# Tuning a minibinder against ribosomal protein eS24

Target sequence: MEVKVLSERYNPLLRRREIQVEISHPGQGTPTRASAKELLASELKLDKEILVIRKIITKTGMNKTICEAEVYGDPELMKMVFPKHIIERETPKEGQGASE

Starting binder sequence: GLEIDKEDIEEFRELVNKFGIKDEELYRELLLILMAVVKQAKSMSKEEIRDFEKELDDTLEQLFSSFGEYDEKVVRPFRRFFKRLIKKYWEKK

Structure prediction before any mutation:
Amino acid sequence: MEVKVLSERYNPLLRRREIQVEISHPGQGTPTRASAKELLASELKLDKEILVIRKIITKTGMNKTICEAEVYGDPELMKMVFPKHIIERETPKEGQGASE
Amino acid sequence: GLEIDKEDIEEFRELVNKFGIKDEELYRELLLILMAVVKQAKSMSKEEIRDFEKELDDTLEQLFSSFGEYDEKVVRPFRRFFKRLIKKYWEKK
């Protein structure tokens, strides 16, 4: 998969980076919210704890997905508003499975 | 902890209800603004408050424009509410 940042803007009120990213996934389906979070954190060198995936939009029949994401400079503010289970949904369930 | 007076939360909820804010994303953004105002105003200088109010205006304009269904008669009450809270919580410190 390949990642390209299409736009980035900083919101000083919310101390939040707002980014729009294109994910190219030839031969694969639309990334899950969890896999997109892992991919963006890895490729953009971001801490997953301060990264929120807002929207994942794939055009029908295309191998490209637009991901709208936010990176919070104030983790406490982020945690006050986002429900815990939404944050946990973005975390992959792999890794705990020493069950191969 | 974030300390916010109960009446301020109630007024926020009443504004949301009065203007029929049903979009979950818009509600979430307004809630983020509420928490940011209450949290950050406490630690600001007088100069920083002026800049903060300007950033509030810009953020609200962008936010409501993004949803396209809300005009100034909706945006202005929220703007007044948040600016009043900025001054309230700045003065409380």

The target is small ribosomal subunit protein eS24 from a Candidatus Bathyarchaeota archaeon, and the binder is a helical minibinder of 93 residues. The target offers a loop bearing Pro12, Leu13 and Leu14, a helix bearing Leu77, Met80 and Val81, and Tyr72 on a strand. Its charged residues at the site include Arg15, Arg16, Arg54, Asp74 and Glu76. The binder's helix 2 makes most of the starting contacts, while its helix 3 meets the loop.

All structures and outcomes here are computed predictions, and none is an experimental measurement. Each mutant is compared with the parent sequence, the best design so far, and all mutations are in the binder.

## Helix 2 and its surroundings

What happens when leucine 32 to glutamate, in helix 2, is combined with glutamine 62 to arginine, in helix 3?

Result: Predicted binding is weaker, and the parent sequence stays. Glu32 keeps leucine's contacts with target Tyr72 and Val81, adding a hydrogen bond to Tyr72 and a salt bridge to target Arg16. However, Arg62 sits near the like charge of target Arg9, and the binder shifts. Either charge burial or repulsion could outweigh the new bonds.

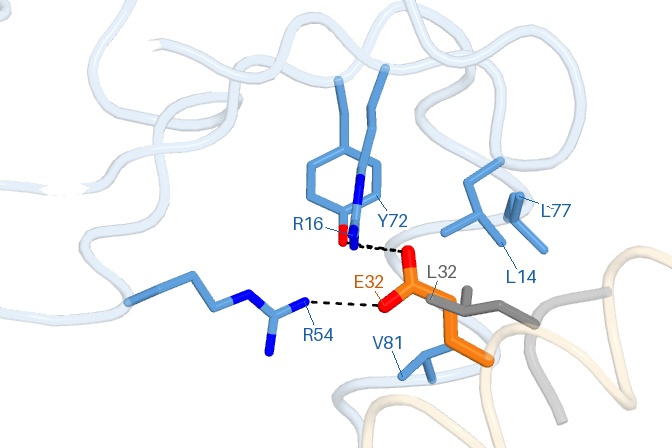
Leucine 32 to glutamate, with the old side chain gray, the new one orange, and target residues including Arg16, Tyr72 and Val81 blue. Throughout, dashed lines are the polar contacts of just the one model drawn; the description keeps to bonds found in a majority of the models.

How does glutamate 29 to leucine, in helix 2, fare?

Result: The mutant ranks lower. Glu29 forms a salt bridge with target Arg16, whereas Leu29 lies against target Met80 and Val81 in a shifted pose. The acid probably helps hold the helix in register.

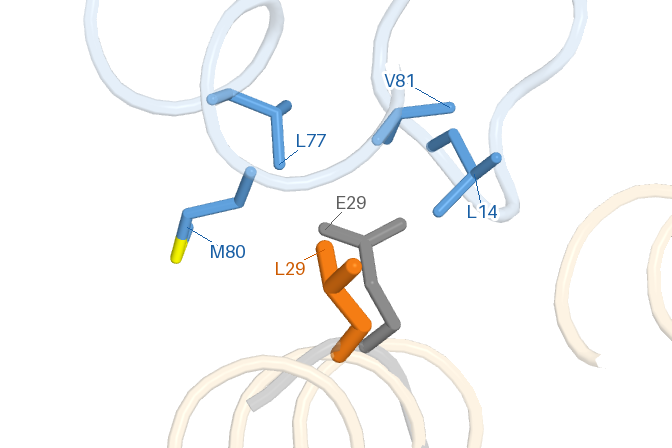
Glutamate 29 to leucine, with target Leu77, Met80 and Val81.

What about leucine 31 to tyrosine together with its neighbor, leucine 32 to glutamine?

Result: The pair is predicted to be harmful. Both leucines touch target Val81, and neither replacement does. As the binder moves, Tyr31 meets target Met80, and Gln32 hydrogen-bonds to the target's Arg16, Tyr72 and Leu77 backbone. Polar bonds appear to be a poor exchange for hydrophobic packing here.

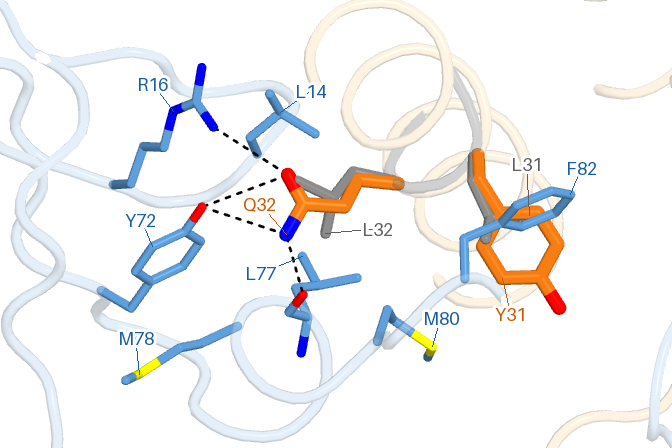
Leucine 31 to tyrosine and leucine 32 to glutamine, with target Arg16, Tyr72, Leu77 and Met80.

What follows from glutamate 29 to proline, leucine 31 to glutamine and, in helix 3, glutamate 55 to tyrosine?

Result: Predicted binding is far weaker. The original residues contact target Arg16, Val81 and Pro12, respectively, but the mutant cannot be placed reliably. Proline within a helix is a natural suspect because it breaks backbone hydrogen bonding, though its effect is not isolated.

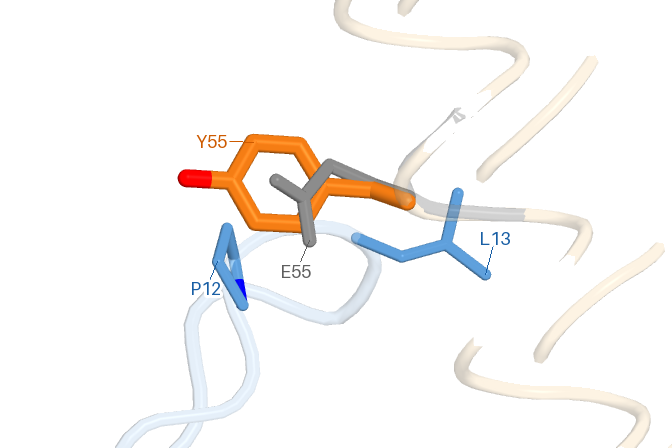
Glutamate 55 to tyrosine, overlaid on the parent's pose beside target Pro12 and Leu13.

How do glutamate 29 to aspartate and glutamate 55 to glutamine compare with the parent?

Result: This mutant ranks higher and becomes the parent sequence. Asp29 keeps the salt bridge to target Arg16 and adds one to target Arg54, although target Glu70 remains close. Gln55 rests on target Pro12 as the glutamate does. The shorter acid may fit better between the arginines, but either mutation could contribute.

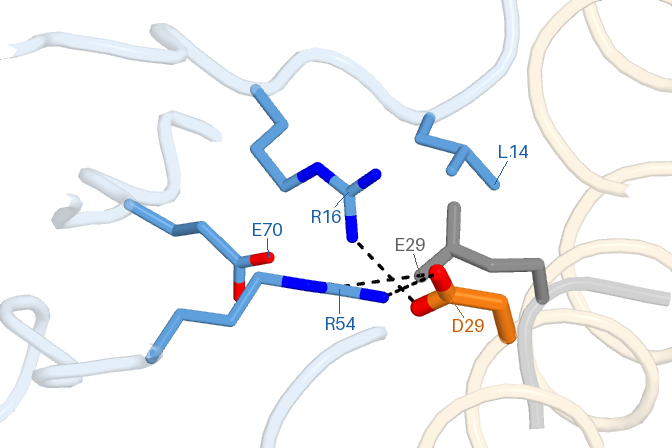
Glutamate 29 to aspartate, with target Arg16, Arg54 and Glu70.

What is the effect of glutamate 25 to aspartate, in helix 2, with leucine 85 to isoleucine, in helix 4?

Result: The pair is predicted to be harmless, but is not kept. Either acid at position 25 pairs with target Arg54, and neither residue at 85 has a lasting target contact.

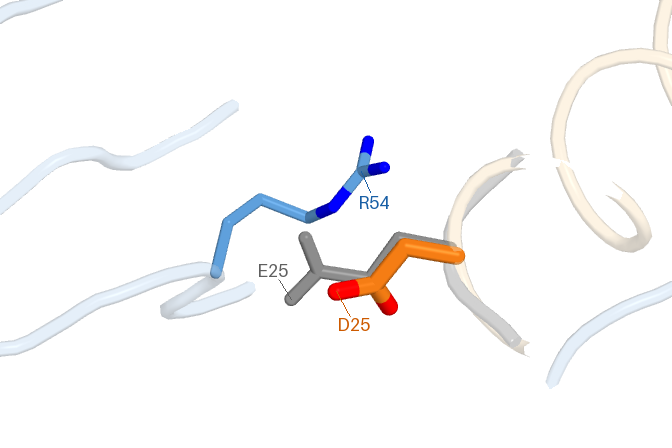
Glutamate 25 to aspartate, with target Arg54.

What if isoleucine 33 to valine, in helix 2, accompanies the reversal of glutamine 55 to glutamate?

Result: The ranking hardly moves, and the parent stays. Val33 still touches target Leu13, and Glu55 still touches target Pro12. This hints that Asp29 matters more than Gln55 in the earlier gain.

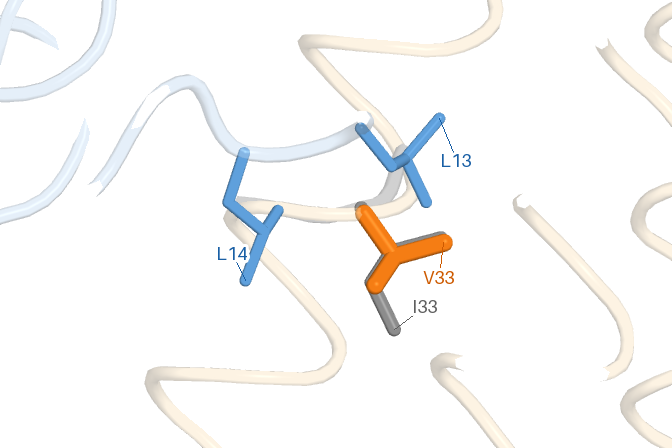
Isoleucine 33 to valine, with target Leu13 and Leu14.

What does leucine 32 to glutamate do by itself?

Result: The mutant is far inferior by the score. In this parent, Leu32 nestles among target Tyr72, Leu77, Val81 and Phe82; with glutamate, no dependable complex emerges. Stripping water from a carboxylate to bury it in this hydrophobic patch is probably too costly.

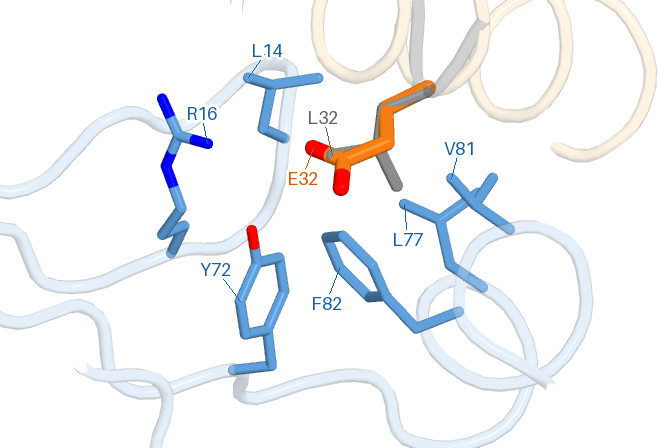
Leucine 32 to glutamate, overlaid on the parent's pose among target Tyr72, Leu77, Val81 and Phe82.

## Toward the ends of helix 2

How does glutamate 25 to glutamine fare?

Result: Predicted binding is about the same, and the mutation is not kept. Gln25 loses the salt bridge to target Arg54 but still lies against it, so this charge seems dispensable.

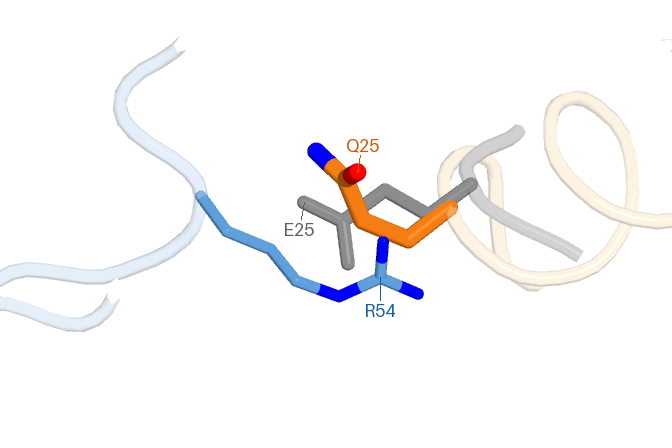
Glutamate 25 to glutamine, with target Arg54.

What about glutamine 40 to arginine, toward the other end of the helix?

Result: Predicted binding is stronger, and Arg40 enters the parent sequence. It retains glutamine's hydrogen bond to the backbone of target Leu13 and adds a salt bridge to target Asp74. That pairing plausibly outweighs losing a hydrogen bond to target Arg15 and placing a positive charge beside it.

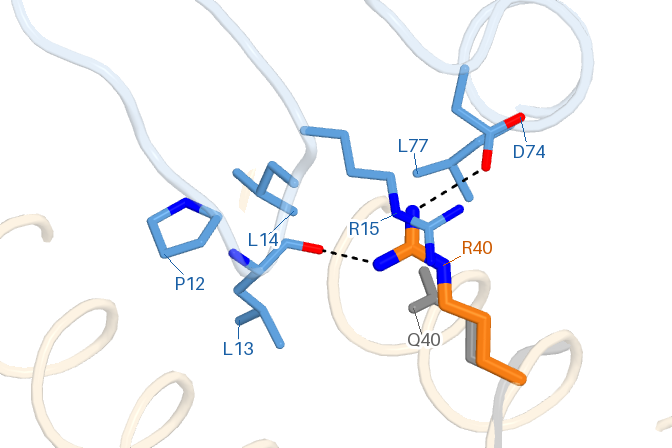
Glutamine 40 to arginine, with target Leu13, Arg15 and Asp74.

What comes of lysine 22 to tyrosine, in a loop, plus glutamate 25 to aspartate and leucine 31 to lysine?

Result: The mutant ranks about level with the parent, which stays. Position 22 makes no persistent target contact in either form, and position 25 stays against target Arg54. Lys31 gives up leucine's contacts with target His85 and Ile87 but still touches Val81, perhaps through the nonpolar stem of its side chain.

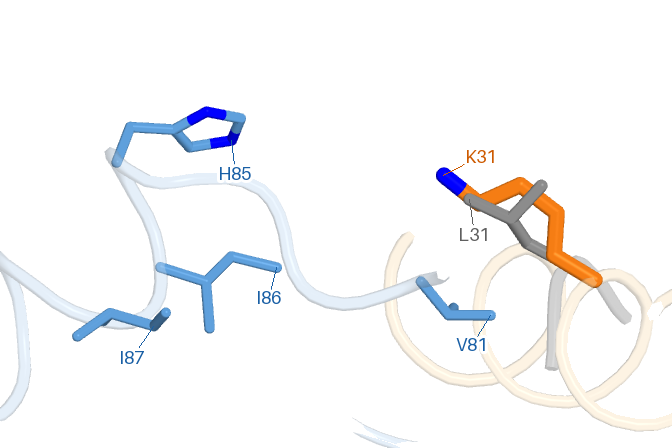
Leucine 31 to lysine, with target Val81, His85 and Ile87.

How does helix 2 respond to isoleucine 33 to valine, methionine 35 to leucine and arginine 40 to tryptophan?

Result: The combination is superior by the score, and all three mutations are carried forward. Val33 stays on target Leu13, while Leu35 keeps target Met80 but loses Ile86. Trp40 trades arginine's hydrogen bond and salt bridge for packing across target Leu14, Arg15, Asp74 and Leu77. A broad ring free of charge repulsion may suit that surface, but the gain cannot be assigned to one mutation.

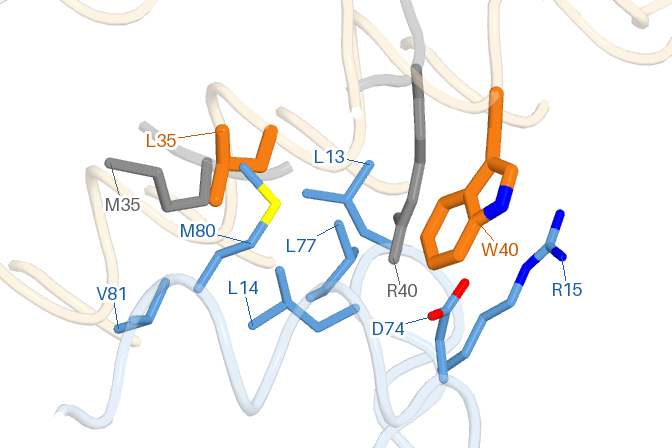
Arginine 40 to tryptophan and methionine 35 to leucine, with target Arg15, Asp74, Leu77 and Met80.

What does methionine 44 to leucine do in the loop after helix 2?

Result: It is predicted to be harmless, and the parent is retained. Met44 only grazes target Arg15 and Leu44 has no consistent contact, so little seems to be at stake.

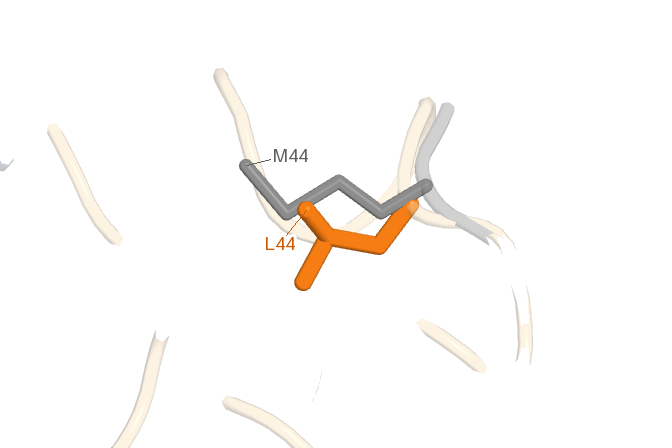
Methionine 44 to leucine, with no target residue near enough to draw.

What if glutamate 25 to aspartate is paired with the reversal of tryptophan 40 to arginine?

Result: Predicted binding is essentially unchanged, so the parent keeps Glu25 and Trp40. Asp25 preserves the salt bridge to target Arg54 and adds a backbone hydrogen bond. Arg40 loses much of the ring's packing but regains the bond to target Leu13's backbone. These and new contacts elsewhere may compensate, which cautions against crediting tryptophan alone for the earlier gain.

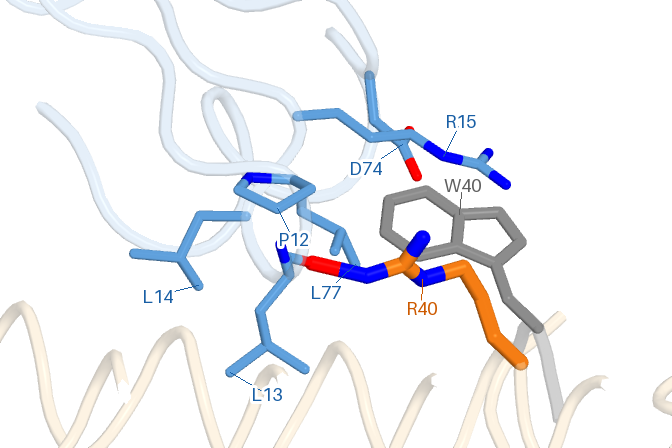
Tryptophan 40 to arginine, with target Leu13, Arg15 and Asp74.

## Helices 2 and 3 around the target's Leu13 loop

How does leucine 63 to isoleucine, in helix 3, fare?

Result: It ranks about the same and is not adopted. Leu63 merely brushes target Arg16, and Ile63 has no stable contact, consistent with a peripheral position.

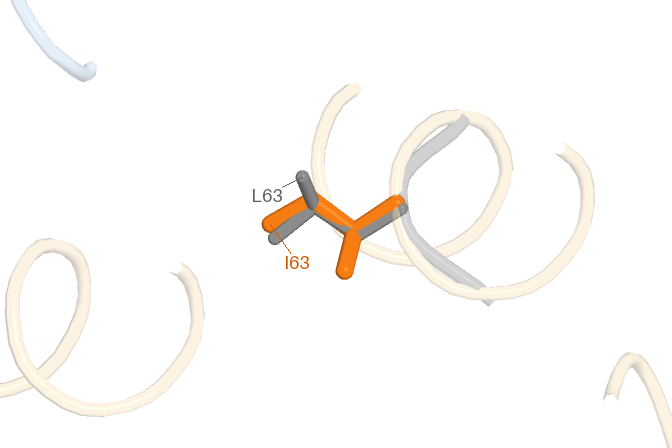
Leucine 63 to isoleucine, with no target residue near enough to draw.

What follows from arginine 28 to histidine and valine 33 to arginine, in helix 2, with threonine 59 to serine, in helix 3?

Result: The set is predicted to be harmful and is dropped. His28 preserves contacts with target Val81 and Phe82. Arg33 still touches target Leu13 but brings its charge near target Arg16. Ser59 loses threonine's hydrogen bond to target Asn11 and most of its contact with Leu13. Repulsion and a looser fit around the loop are both plausible causes.

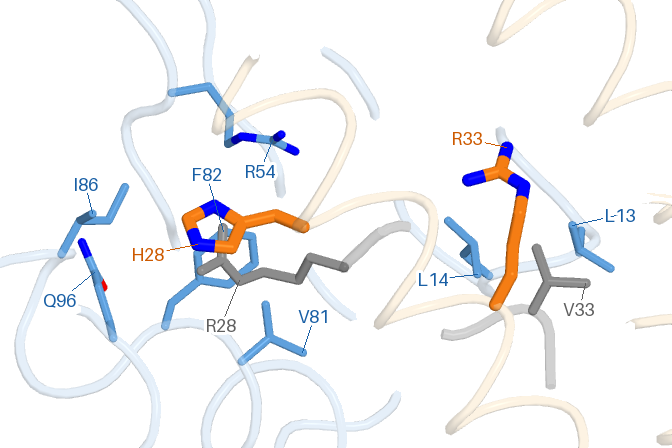
Arginine 28 to histidine and valine 33 to arginine, with target Leu13, Leu14, Val81 and Phe82.

What about glutamate 24 to serine and alanine 36 to arginine, in helix 2, with phenylalanine 52 to arginine, in helix 3?

Result: The mutant ranks far lower, and its placement on the target is uncertain. In the parent, Glu24 has no regular target contact, Ala36 lightly touches target Leu13, Leu14 and Leu77, and Phe52 rests on target Leu13. Long, charged side chains probably fit badly among these leucines, although the mutations are not separated.

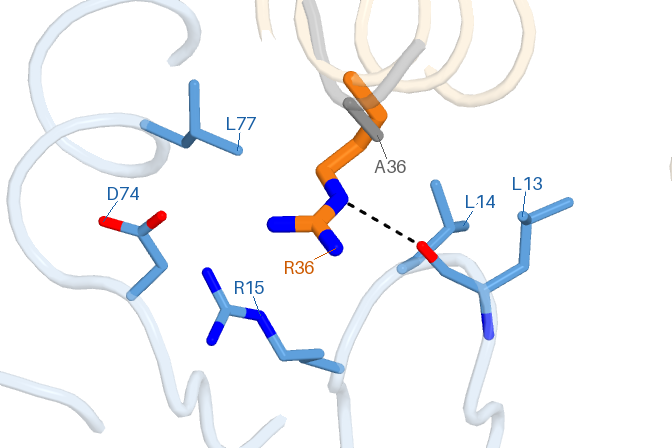
Alanine 36 to arginine, overlaid on the parent's pose near target Leu13, Leu14 and Leu77.

What happens with leucine 32 to phenylalanine, alanine 36 to valine and glutamine 62 to methionine?

Result: Predicted binding is weaker, and the parent stands. Phe32 adds a contact with target Leu14, and Val36 presses more fully on the target's leucines. Yet binder Trp40 loses its packing on target Leu14, Asp74 and Leu77, despite gaining a hydrogen bond to Asp74, and Met62 lacks glutamine's hydrogen bond to target Glu18. Added bulk at the center may disturb the fit nearby.

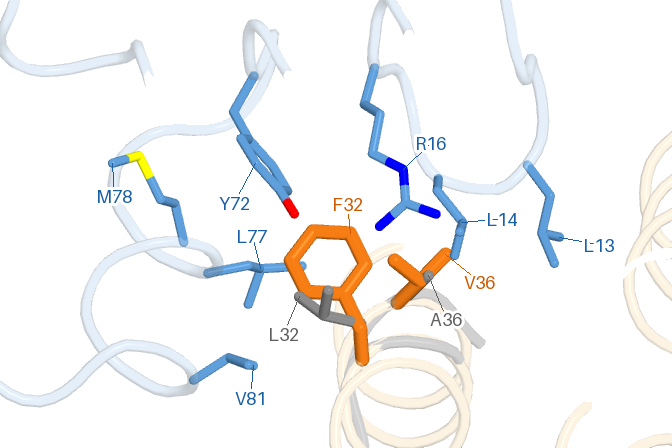
Leucine 32 to phenylalanine and alanine 36 to valine, with target Leu13, Leu14, Tyr72 and Leu77.

## The whole interface

The best design carries glutamate 29 to aspartate, isoleucine 33 to valine, methionine 35 to leucine, glutamine 40 to tryptophan and glutamate 55 to glutamine. It ranks far higher than the start, and its interface is predicted with confidence.

Final binder sequence: GLEIDKEDIEEFRELVNKFGIKDEELYRDLLLVLLAVVKWAKSMSKEEIRDFEKQLDDTLEQLFSSFGEYDEKVVRPFRRFFKRLIKKYWEKK

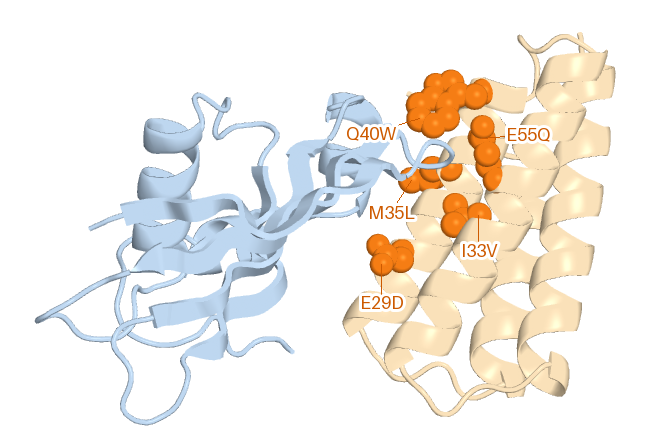
The final complex, with the target pale blue, the binder pale orange and side chains that differ from the start as orange spheres.

The predictions favor a hydrophobic center of moderate bulk. Binder Leu32 sits against target Tyr72, Leu77 and Val81, with Leu35 on target Met80 and a small alanine at binder position 36. Valine or isoleucine at 33 joins binder Phe52, Leu56 and Thr59 around target Leu13.

Around that center, they favor an acid at binder position 29, probably best as aspartate, facing target Arg16 and Arg54, and tryptophan or arginine at 40. The best design also has salt bridges from binder Lys39 to target Asp74 and Glu76, and hydrogen bonds from binder Thr59 and Gln62 to target Asn11 and Glu18, though none is tested alone. Binder positions 25, 44 and 63 tolerate the conservative mutations tried.

The clearest things to avoid are a buried charge at 32 and loss of the acid at 29. Combined mutants also argue, less directly, against proline in helix 2, arginine facing the target's Leu13 loop, and extra bulk at 32 and 36 together.